# Walking a Nanobody Across a DUF3253 Domain, One Substitution Set at a Time

The target is the DUF3253 domain-containing protein from a Planctomycetota bacterium.

Target sequence: MEHESASNNDIRDEIFRLLMGMKPGESICPSDVARGFGSKWRQLMTHVREVVTDMARDGAIEVTLRGELIDVEEVDLESIRGPLRIRLAQKPSDSH

Starting nanobody sequence: EVQLVESGGGLVQAGGSLRLSCVASGITLRNSVLAWYRQPPGNERDWVATIWKESKVYADSVKGRFTVSRDNAKNTLYLQMNSLEPEDTATYYCWDYNRGIWGQGTLVTVSS

The predicted pose of the binder on its target:
């Protein structure tokens, strides 16, 4: 963990950097994030998905599969087969 | 208690300008992804602008007219609105993506 090329904060910052370069509703995939850290990006994929899960729990981002929102409280992202997409939350929760 | 409080709304003539403020208490905004949303009467909330660090993005409808900014020393998010149009009439809300909280909203009415 401590010997990875990227910390949790580095991954979070890269996710926001990529998403901030896009229009709302546009999305990236987890591998786009990992590729920001070098040619051995596949080794980071589990760590990237963990950070994505945390950010989705906090309400900062949404994870979709084929356009459908994934509830990270109900589904482990490591268990999903298919192209996950990540975007900034479009309709933040009604905490009011 | 963590709160976001908007201010600066009011009645303004088309073509006019307003600056909205969103002051945070109980958190530091420095590292947050922050956004402005607006809710026109009878409609859903629409995204307006987002800021993170030095990066800013805008909805096409406000690009070139609105500027989002942040003053970390005052723990305050701003929205400078220029060349206002009647279609900009809405309640404006600030949103902290990191904490999942809204402000209470401030009403902007643009008359023709």
């Amino acid at each position: 963990m401590e010997h990875e090329s990227a910390s949790n904060n580095d991954i979070r910052d890269e996710i926001f950097r990529l998403l901030m370069g896009m229009k709302p509703g546009e999305s990236i995939c987890p591998s786009d994030v990992a590729r920001g850290f070098g040619s051995k990006w596949r080794q980071l994929m589990t760590h990237v998905r963990e950070v994505v899960t945390d950010m989705a729990r906090d309400g900062a981002i949404e994870v979709t599969l084929r356009g459908e929102l994934i509830d990270v409280e109900e589904v482990d992202l490591e268990s999903i087969r298919g192209p996950l997409r990540i975007r900034l939350a479009q309709k933040p929760s009604d905490s009011h | 208690e963590v709160q976001l409080v908007e201010s600066g709304g009011g009645l303004v003539q088309a073509g006019g300008s307003l600056r909205l403020s969103c002051v945070a208490s109980g958190i530091t905004l420095r590292n947050s992804v922050l956004a402005w949303y607006r809710q026109p009467p009878g409609n859903e909330r629409d995204w307006v602008a987002t800021i993170w660090k030095e990066s800013k993005v805008y909805a096409d409808s406000v690009k070139g007219r609105f500027t989002v900014s942040r003053d970390n020393a005052k723990n305050t998010l701003y929205l400078q609105m220029n060349s206002l149009e009647p279609e900009d009439t809405a309640t404006y809300y600030c949103w902290d993506y990191n904490r999942g909280i809204w402000g209470q909203g401030t009403l902007v009415t643009v008359s023709s």

Every structure and every binding outcome below comes from computational prediction; none was measured in the laboratory. Residues are numbered sequentially along each chain, not by an antibody scheme.

## W52F, S55A, Y97W, N98D

The likely effect of W52F and S55A in CDR2, combined with Y97W and N98D in CDR3, is that binding gets weaker. The template stayed as it was. In it, W52 lay against the target's D13, F16, R17 and M20, and S55 against M20. Y97 packed on A60, L88 and A89, its backbone paired with that of A60, and its side chain hydrogen-bonded to the backbone of A89. N98 made only slight contact. The candidate had no reliably predicted placement, so its new contacts cannot be read. One possible reason is that tryptophan lacks tyrosine's hydroxyl, but four substitutions came together and none can be singled out.

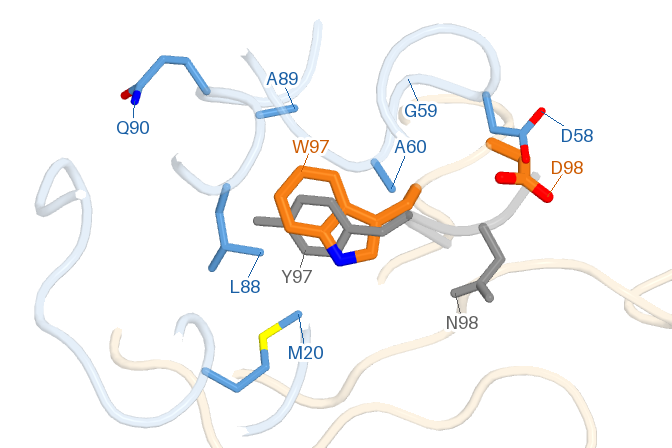
Close-up of Y97W and N98D, with the old side chains in gray, the new ones in orange and target residues, including D58, A60, L88 and A89, in blue. In every panel, a dashed line is a polar contact in that particular model; only those that persist from model to model count as bonds in the text.

## V33L, V57L, N98V

In the presence of V33L in CDR1, V57L in CDR2 and N98V in CDR3, binding to the target appears greatly enhanced. All three were carried into the new template. V33 had packed on the target's F16; L33 reached both F16 and M20. L57 kept the contact with M20 that V57 had made. At position 98, a glancing touch on R12, F16 and D58 became firm packing on R12 and F16. A plausible reading is that larger or less polar side chains suit this greasy patch, though the three shares cannot be separated.

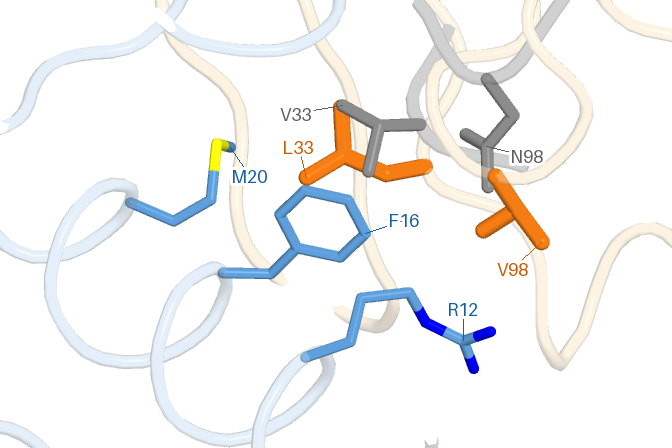
Close-up of V33L and N98V beside the target's R12, F16 and M20.

## K56R, L57V, V98N

K56R and L57V in CDR2, with V98N in CDR3, vs. the template (predicted binding): advantage to the template. It was kept. The whole binder shifted on the target. R56 found no lasting partner where K56 had brushed M20, V57 moved from M20 to D13 and R17, and N98 gave up R12 and F16 for a light touch on K91. Y37, in the framework, also lost its hydrogen bond to the backbone of Q90. Replacing nonpolar V98 with polar asparagine may have loosened the hold on F16, but the shift involves all three substitutions.

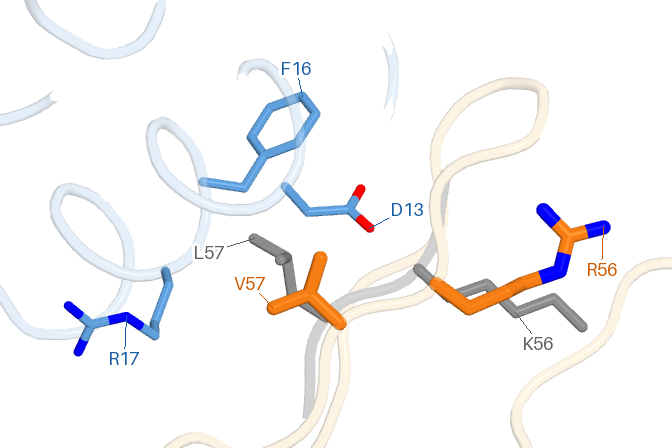
Close-up of L57V and K56R beside the target's D13, F16 and R17, with the old binder laid onto the new pose.

## L33V, S55T, L57V, V98T

The likely effect of L33V in CDR1, S55T and L57V in CDR2, and V98T in CDR3 is that binding gets weaker. The template did not change. V33 kept F16 but lost M20, V57 only grazed M20, and T98 swapped its packing on R12 and F16 for faint contact with F16 and D58. T55 still packed on M20. Two polar contacts appeared: a salt bridge from K53 to the target's D13, and a hydrogen bond from W102 to the backbone of S93. These apparently did not make up for the lost nonpolar contact, though the set cannot be untangled.

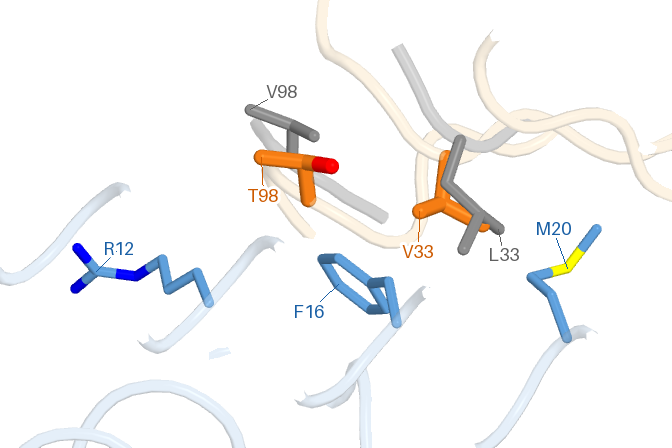
Close-up of L33V and V98T beside the target's R12, F16 and M20.

## L33M, W52R, L57M

In the presence of L33M in CDR1 and W52R and L57M in CDR2, binding to the target appears diminished. The template was retained. M33 held F16 and M20 and added L88, while M57 stayed on M20. R52 formed a salt bridge with D13 and a hydrogen bond to its backbone, and still packed on F16, R17 and M20. V98, itself unchanged, lost its contact with R12. The contact list thus looks respectable. Perhaps a charged arginine is a poor stand-in for a broad aromatic ring on F16 and M20, but the two methionines may also have contributed.

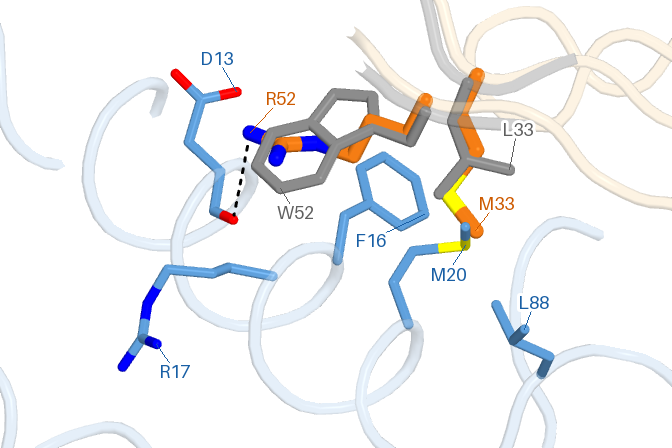
Close-up of W52R and L33M beside the target's D13, F16, R17, M20 and L88.

## L33G, L57I, Y58D, G100Y

L33G in CDR1, L57I and Y58D in CDR2, and G100Y in CDR3 vs. the template (predicted binding): advantage to the template. It remained in place. G33, with no side chain to offer, lost F16 and M20 altogether. I57 still packed on M20, and D58 touched the target's P24 as lightly as Y58 had. Y100 gained real packing on the target's D58, where G100 had only brushed it. Y37 lost its hydrogen bond to the backbone of Q90. The hole left at position 33 is a reasonable suspect, but not an isolated one.

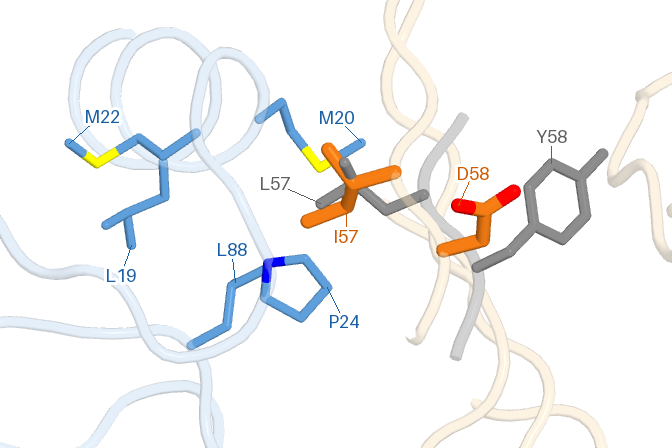
Close-up of L57I and Y58D beside the target's L19, M20, M22, P24 and L88.

## I51Y, L57A, V98L

The likely effect of I51Y and L57A in CDR2, with V98L in CDR3, is that binding gets weaker. The template carried on unchanged. Y51 lost even the slight contact I51 had with M20, and the small A57 could only graze that same methionine. L98 kept R12 but not F16. Elsewhere, L33 gained L88 and K53 gained a salt bridge with D13, while Y37 lost both its packing on P92 and its hydrogen bond to the backbone of Q90. Alanine's small size probably explains the thinner contact with M20; its share of the overall loss is unknown.

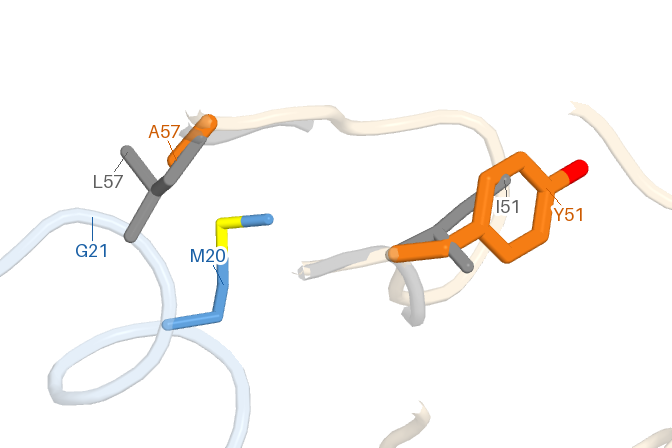
Close-up of L57A and I51Y beside the target's M20 and G21, with the old binder laid onto the new pose.

## L33F, T50I, W52Y, S55G

In the presence of L33F in CDR1 and T50I, W52Y and S55G in CDR2, binding to the target appears greatly diminished. The template was kept. There, all four positions met M20; L33 also covered F16, and W52 also covered D13, F16 and R17. The candidate's placement was too uncertain to say what replaced those contacts. Changing four neighbors on one methionine may have upset the fit, but no single culprit can be named.

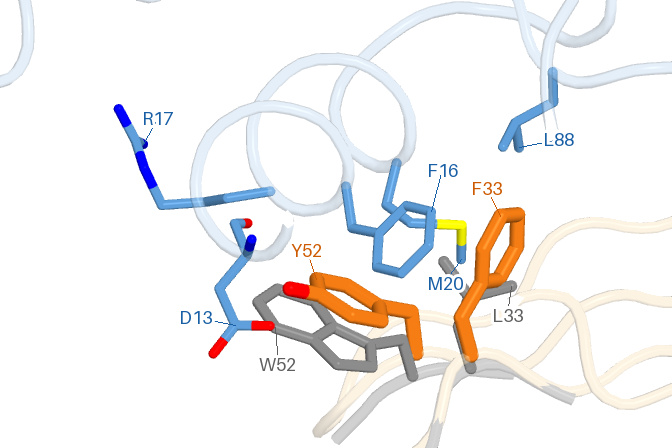
Close-up of W52Y and L33F beside the target's D13, F16, R17, M20 and L88, with the variant laid onto the earlier design's pose.

## Y97I

Y97I in CDR3 vs. the template (predicted binding): large advantage to the template, which stood. Here a single substitution was tested alone, so the outcome belongs to it. Y97 packed on the target's F16, A60 and L88, and its side chain hydrogen-bonded to the backbone of A89. Isoleucine is nonpolar, but it has neither an aromatic ring nor a hydroxyl to make that bond. This loss probably matters, although the candidate's own placement was not predicted with confidence.

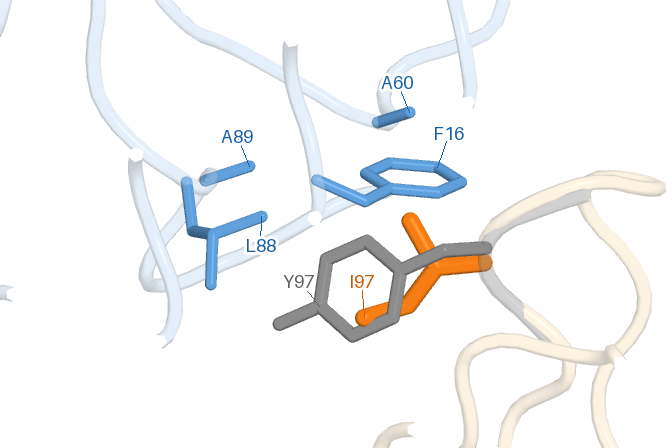
Close-up of Y97I beside the target's F16, A60, L88 and A89, with the variant laid onto the earlier design's pose.

## G100I

The likely effect of G100I in CDR3 is that binding gets much stronger. I100 became part of the template. Again the substitution stood alone. G100 had barely met the target's D58; I100 packed on both D58 and A60. A salt bridge also appeared between the framework residue R45 and the target's D94. The simplest inference is that a nonpolar side chain filled space that glycine had left empty.

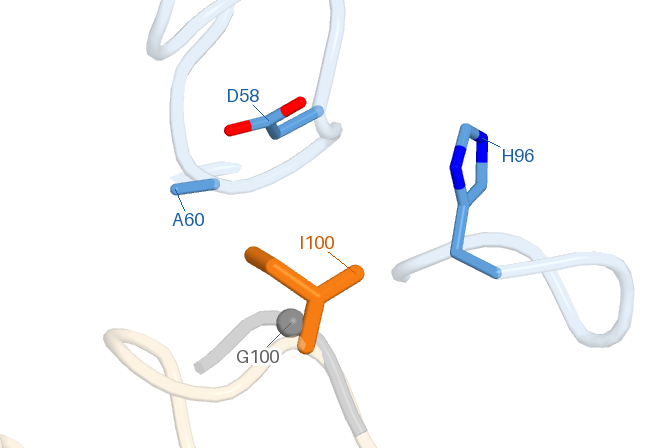
Close-up of G100I beside the target's D58, A60 and H96.

## L29I, S55T, K56A, R99N

In the presence of L29I in CDR1, S55T and K56A in CDR2, and R99N in CDR3, binding to the target appears enhanced. All four joined the template. Position 55 packed on M20 before and after, and position 56 grazed it before and after. Positions 29 and 99 had no lasting contact with the target in either version. The contacts at these positions therefore do not explain the gain, and nothing here shows which substitution produced it.

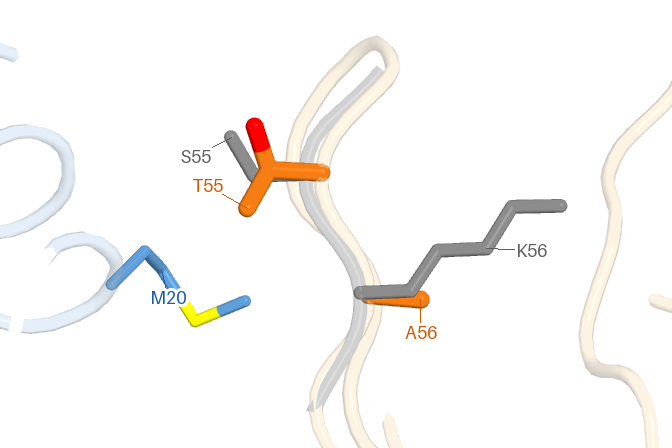
Close-up of S55T and K56A beside the target's M20.

## L33V, L57V, V98N

L33V in CDR1, L57V in CDR2 and V98N in CDR3 vs. the template (predicted binding): large advantage to the template, which was kept. These substitutions restored the starting residues at all three positions. V33 held F16 but lost M20 and L88, V57 made only weak contact with M20 and M22, and N98 kept F16 but lost R12. W52, though unchanged, left D13 and F16 and picked up R17. The smaller or more polar side chains probably cover the nonpolar patch less well. As a set, the three leucine and valine residues look important; their separate shares stay unknown.

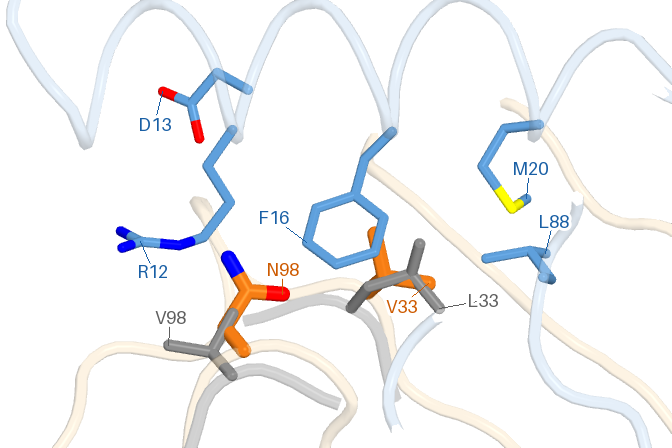
Close-up of L33V and V98N beside the target's R12, D13, F16, M20 and L88.

## L57E, Y97F, V98E

The likely effect of L57E in CDR2, with Y97F and V98E in CDR3, is that binding gets much weaker. The template was unaffected. E57 still packed on M20. F97 kept F16, A60 and L88 but lost the side-chain hydrogen bond to the backbone of A89. E98 made a salt bridge with R12, yet it gave up F16 and sat near the like-charged D13. L33 lost M20 and L88, and Y37 lost the backbone of Q90. The repulsion near D13 may have hurt, but the missing hydroxyl at position 97 is an equally open possibility.

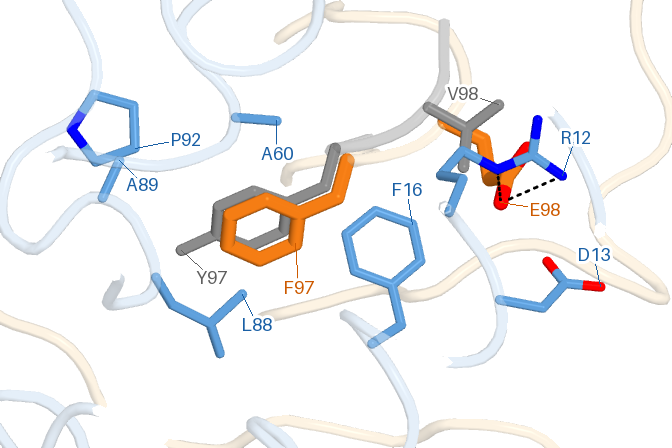
Close-up of Y97F and V98E beside the target's R12, D13, F16, A60, L88, A89 and P92.

## L33Q, T50S, I51V, T55I

In the presence of L33Q in CDR1 and T50S, I51V and T55I in CDR2, binding to the target appears greatly diminished. The template was retained. In it, L33 packed on F16, M20 and L88, T50 and T55 packed on M20, and I51 touched M20 lightly. No dependable placement emerged for the candidate. Polar glutamine is an unlikely match for the three nonpolar residues under L33, but the other substitutions prevent a firm attribution.

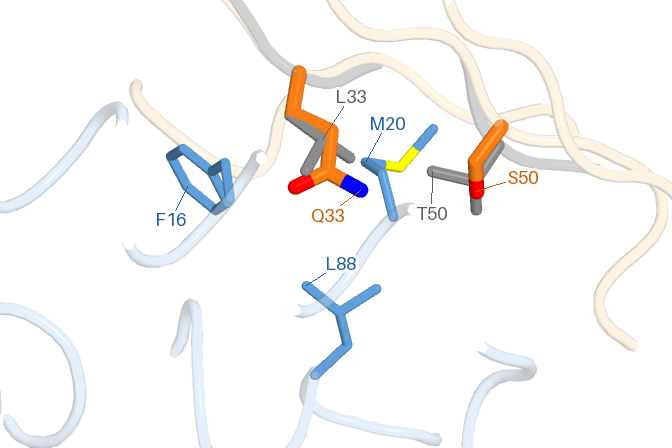
Close-up of L33Q and T50S beside the target's F16, M20 and L88.

## L33N, T55S, W95R

L33N in CDR1, T55S in CDR2 and W95R in CDR3 vs. the template (predicted binding): large advantage to the template, which held its place. L33 had covered F16, M20 and L88, T55 had met M20, and W95 had packed on P92. The candidate's contacts could not be resolved. Two nonpolar side chains became polar or charged over nonpolar target residues, which may account for the loss, without showing which mattered more.

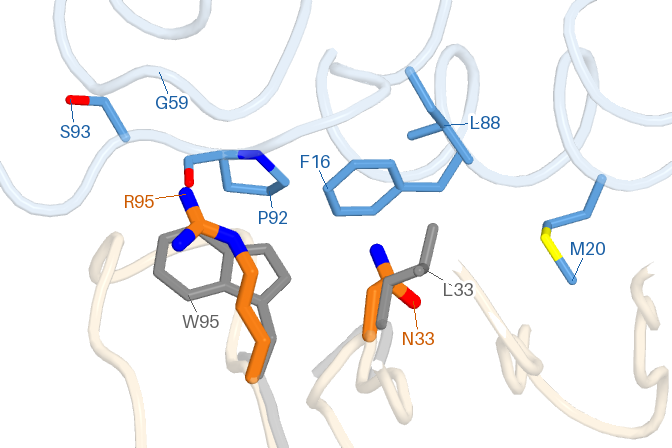
Close-up of L33N and W95R beside the target's F16, M20, G59, L88, P92 and S93, with the variant laid onto the earlier design's pose.

## L33V, L57V, V98T, I100G

The likely effect of L33V in CDR1, L57V in CDR2, and V98T and I100G in CDR3 is that binding gets much weaker. The template did not change. L33 had packed on F16, M20 and L88, L57 on M20, V98 on R12 and F16, and I100 on D58 and A60. The candidate's placement was unreliable. Trimming nonpolar bulk at several contact points is a sensible explanation, and I100G reverses a substitution that had helped on its own.

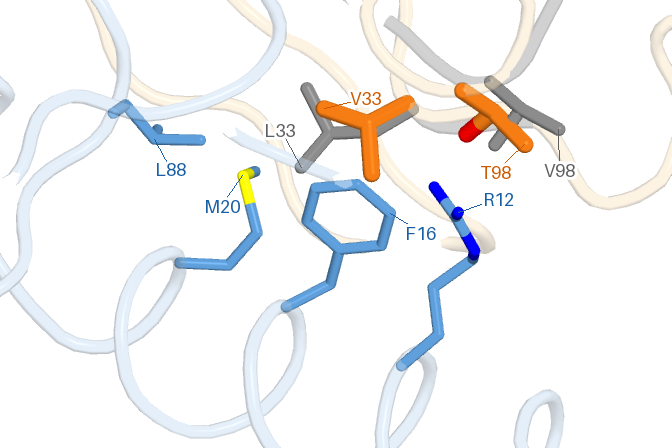
Close-up of L33V and V98T beside the target's R12, F16, M20 and L88.

## A56V, L57P, I100Y

In the presence of A56V and L57P in CDR2 and I100Y in CDR3, binding to the target appears greatly diminished. The template was kept. A56 had only skimmed M20, L57 had packed on it, and I100 had rested on D58 and A60. What the new residues touched could not be determined with confidence. Proline restricts the backbone, so L57P may have disturbed the loop, but tyrosine's extra bulk at position 100 could also be to blame.

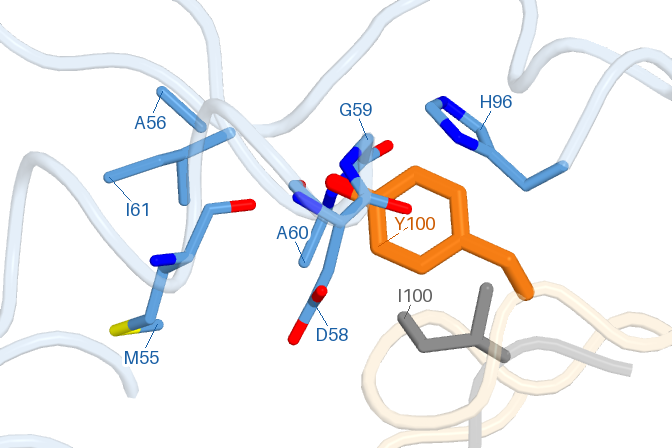
Close-up of I100Y beside target residues including D58, G59, A60 and H96, with the variant laid onto the earlier design's pose.

## L33T, I51M, W52L, L57F

L33T in CDR1 and I51M, W52L and L57F in CDR2 vs. the template (predicted binding): large advantage to the template, which remained. L33 had covered F16, M20 and L88, W52 had covered D13, F16 and M20, L57 had packed on M20, and I51 had touched it lightly. The candidate had no trustworthy placement. Leucine at position 52 is nonpolar but lacks tryptophan's wide aromatic surface, one possible reason among four substitutions.

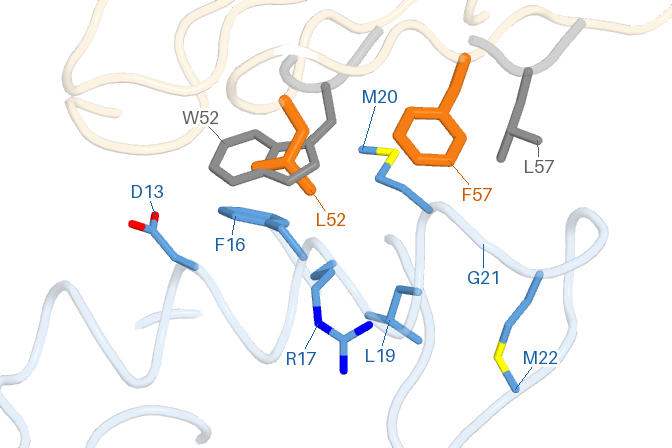
Close-up of W52L and L57F beside the target's D13, F16, R17, L19, M20, G21 and M22.

## W52Y, A56N, W95M, V98E

The likely effect of W52Y and A56N in CDR2, with W95M and V98E in CDR3, is that binding gets much weaker. The template stood. Y52 hydrogen-bonded to D13 and packed on F16, R17 and M20. N56 lost the faint contact with M20, while M95 still packed on P92. E98 traded its packing on R12 and F16 for a salt bridge with R12, and Y37 lost the backbone of Q90. The new polar contacts apparently did not repay the nonpolar contact lost at position 98, though the other substitutions may share the blame.

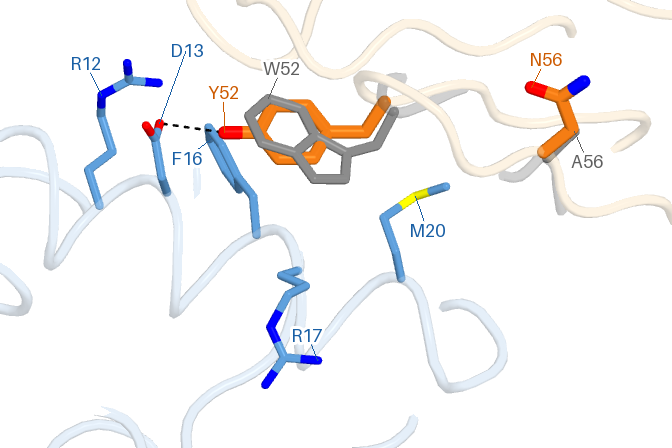
Close-up of W52Y and A56N beside the target's R12, D13, F16, R17 and M20.

## The final design

The best predicted design is the template that emerged from L29I, S55T, K56A and R99N. It also carries V33L, V57L, N98V and G100I, and its predicted binding is much stronger than the starting nanobody's.

Final nanobody sequence: EVQLVESGGGLVQAGGSLRLSCVASGITIRNSLLAWYRQPPGNERDWVATIWKETALYADSVKGRFTVSRDNAKNTLYLQMNSLEPEDTATYYCWDYVNIIWGQGTLVTVSS

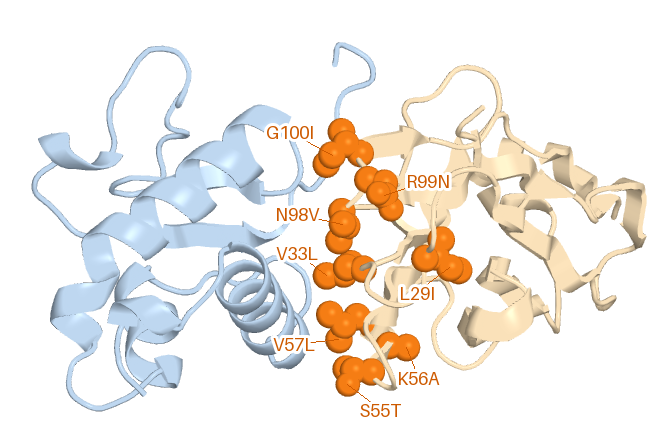
The whole final complex, with the target in pale blue, the binder in pale orange and the side chains that differ from the start shown as orange spheres.

## What this target wants from a binder

The predictions favor a nonpolar center over the target's F16, M20 and L88. Leucine at position 33 and leucine at position 57 serve it well. Valine at both positions, together with a polar residue at 98, never beat the template. Position 98 favors valine, resting on R12 and F16; asparagine, threonine, leucine and glutamate all appeared in losing sets, and a salt bridge with R12 did not rescue glutamate.

Position 97 favors tyrosine, which combines an aromatic ring with a hydrogen bond to the backbone of A89. Isoleucine failed there alone, the clearest warning of all. Position 100 favors isoleucine over glycine, also shown alone; tyrosine lost both times, but always in company. Position 52 favors tryptophan: phenylalanine, tyrosine, leucine and arginine all lost, again alongside other substitutions.

Around this center, T50 and T55 pack on M20, and W95 and W102 lie on P92. At the edge, Y37 hydrogen-bonds to the backbone of A89 and Q90, while E44 and D46 pair with K91 and R45 with D94, matching charge with opposite charge. The predictions advise against placing polar or charged side chains over F16, M20 and L88, emptying position 33 or 100 with glycine, or counting on a new salt bridge to replace lost nonpolar contact. The benefit of the changes at positions 29, 55, 56 and 99 is still unexplained, so it is better treated as a result of the set than as a rule for any one of them.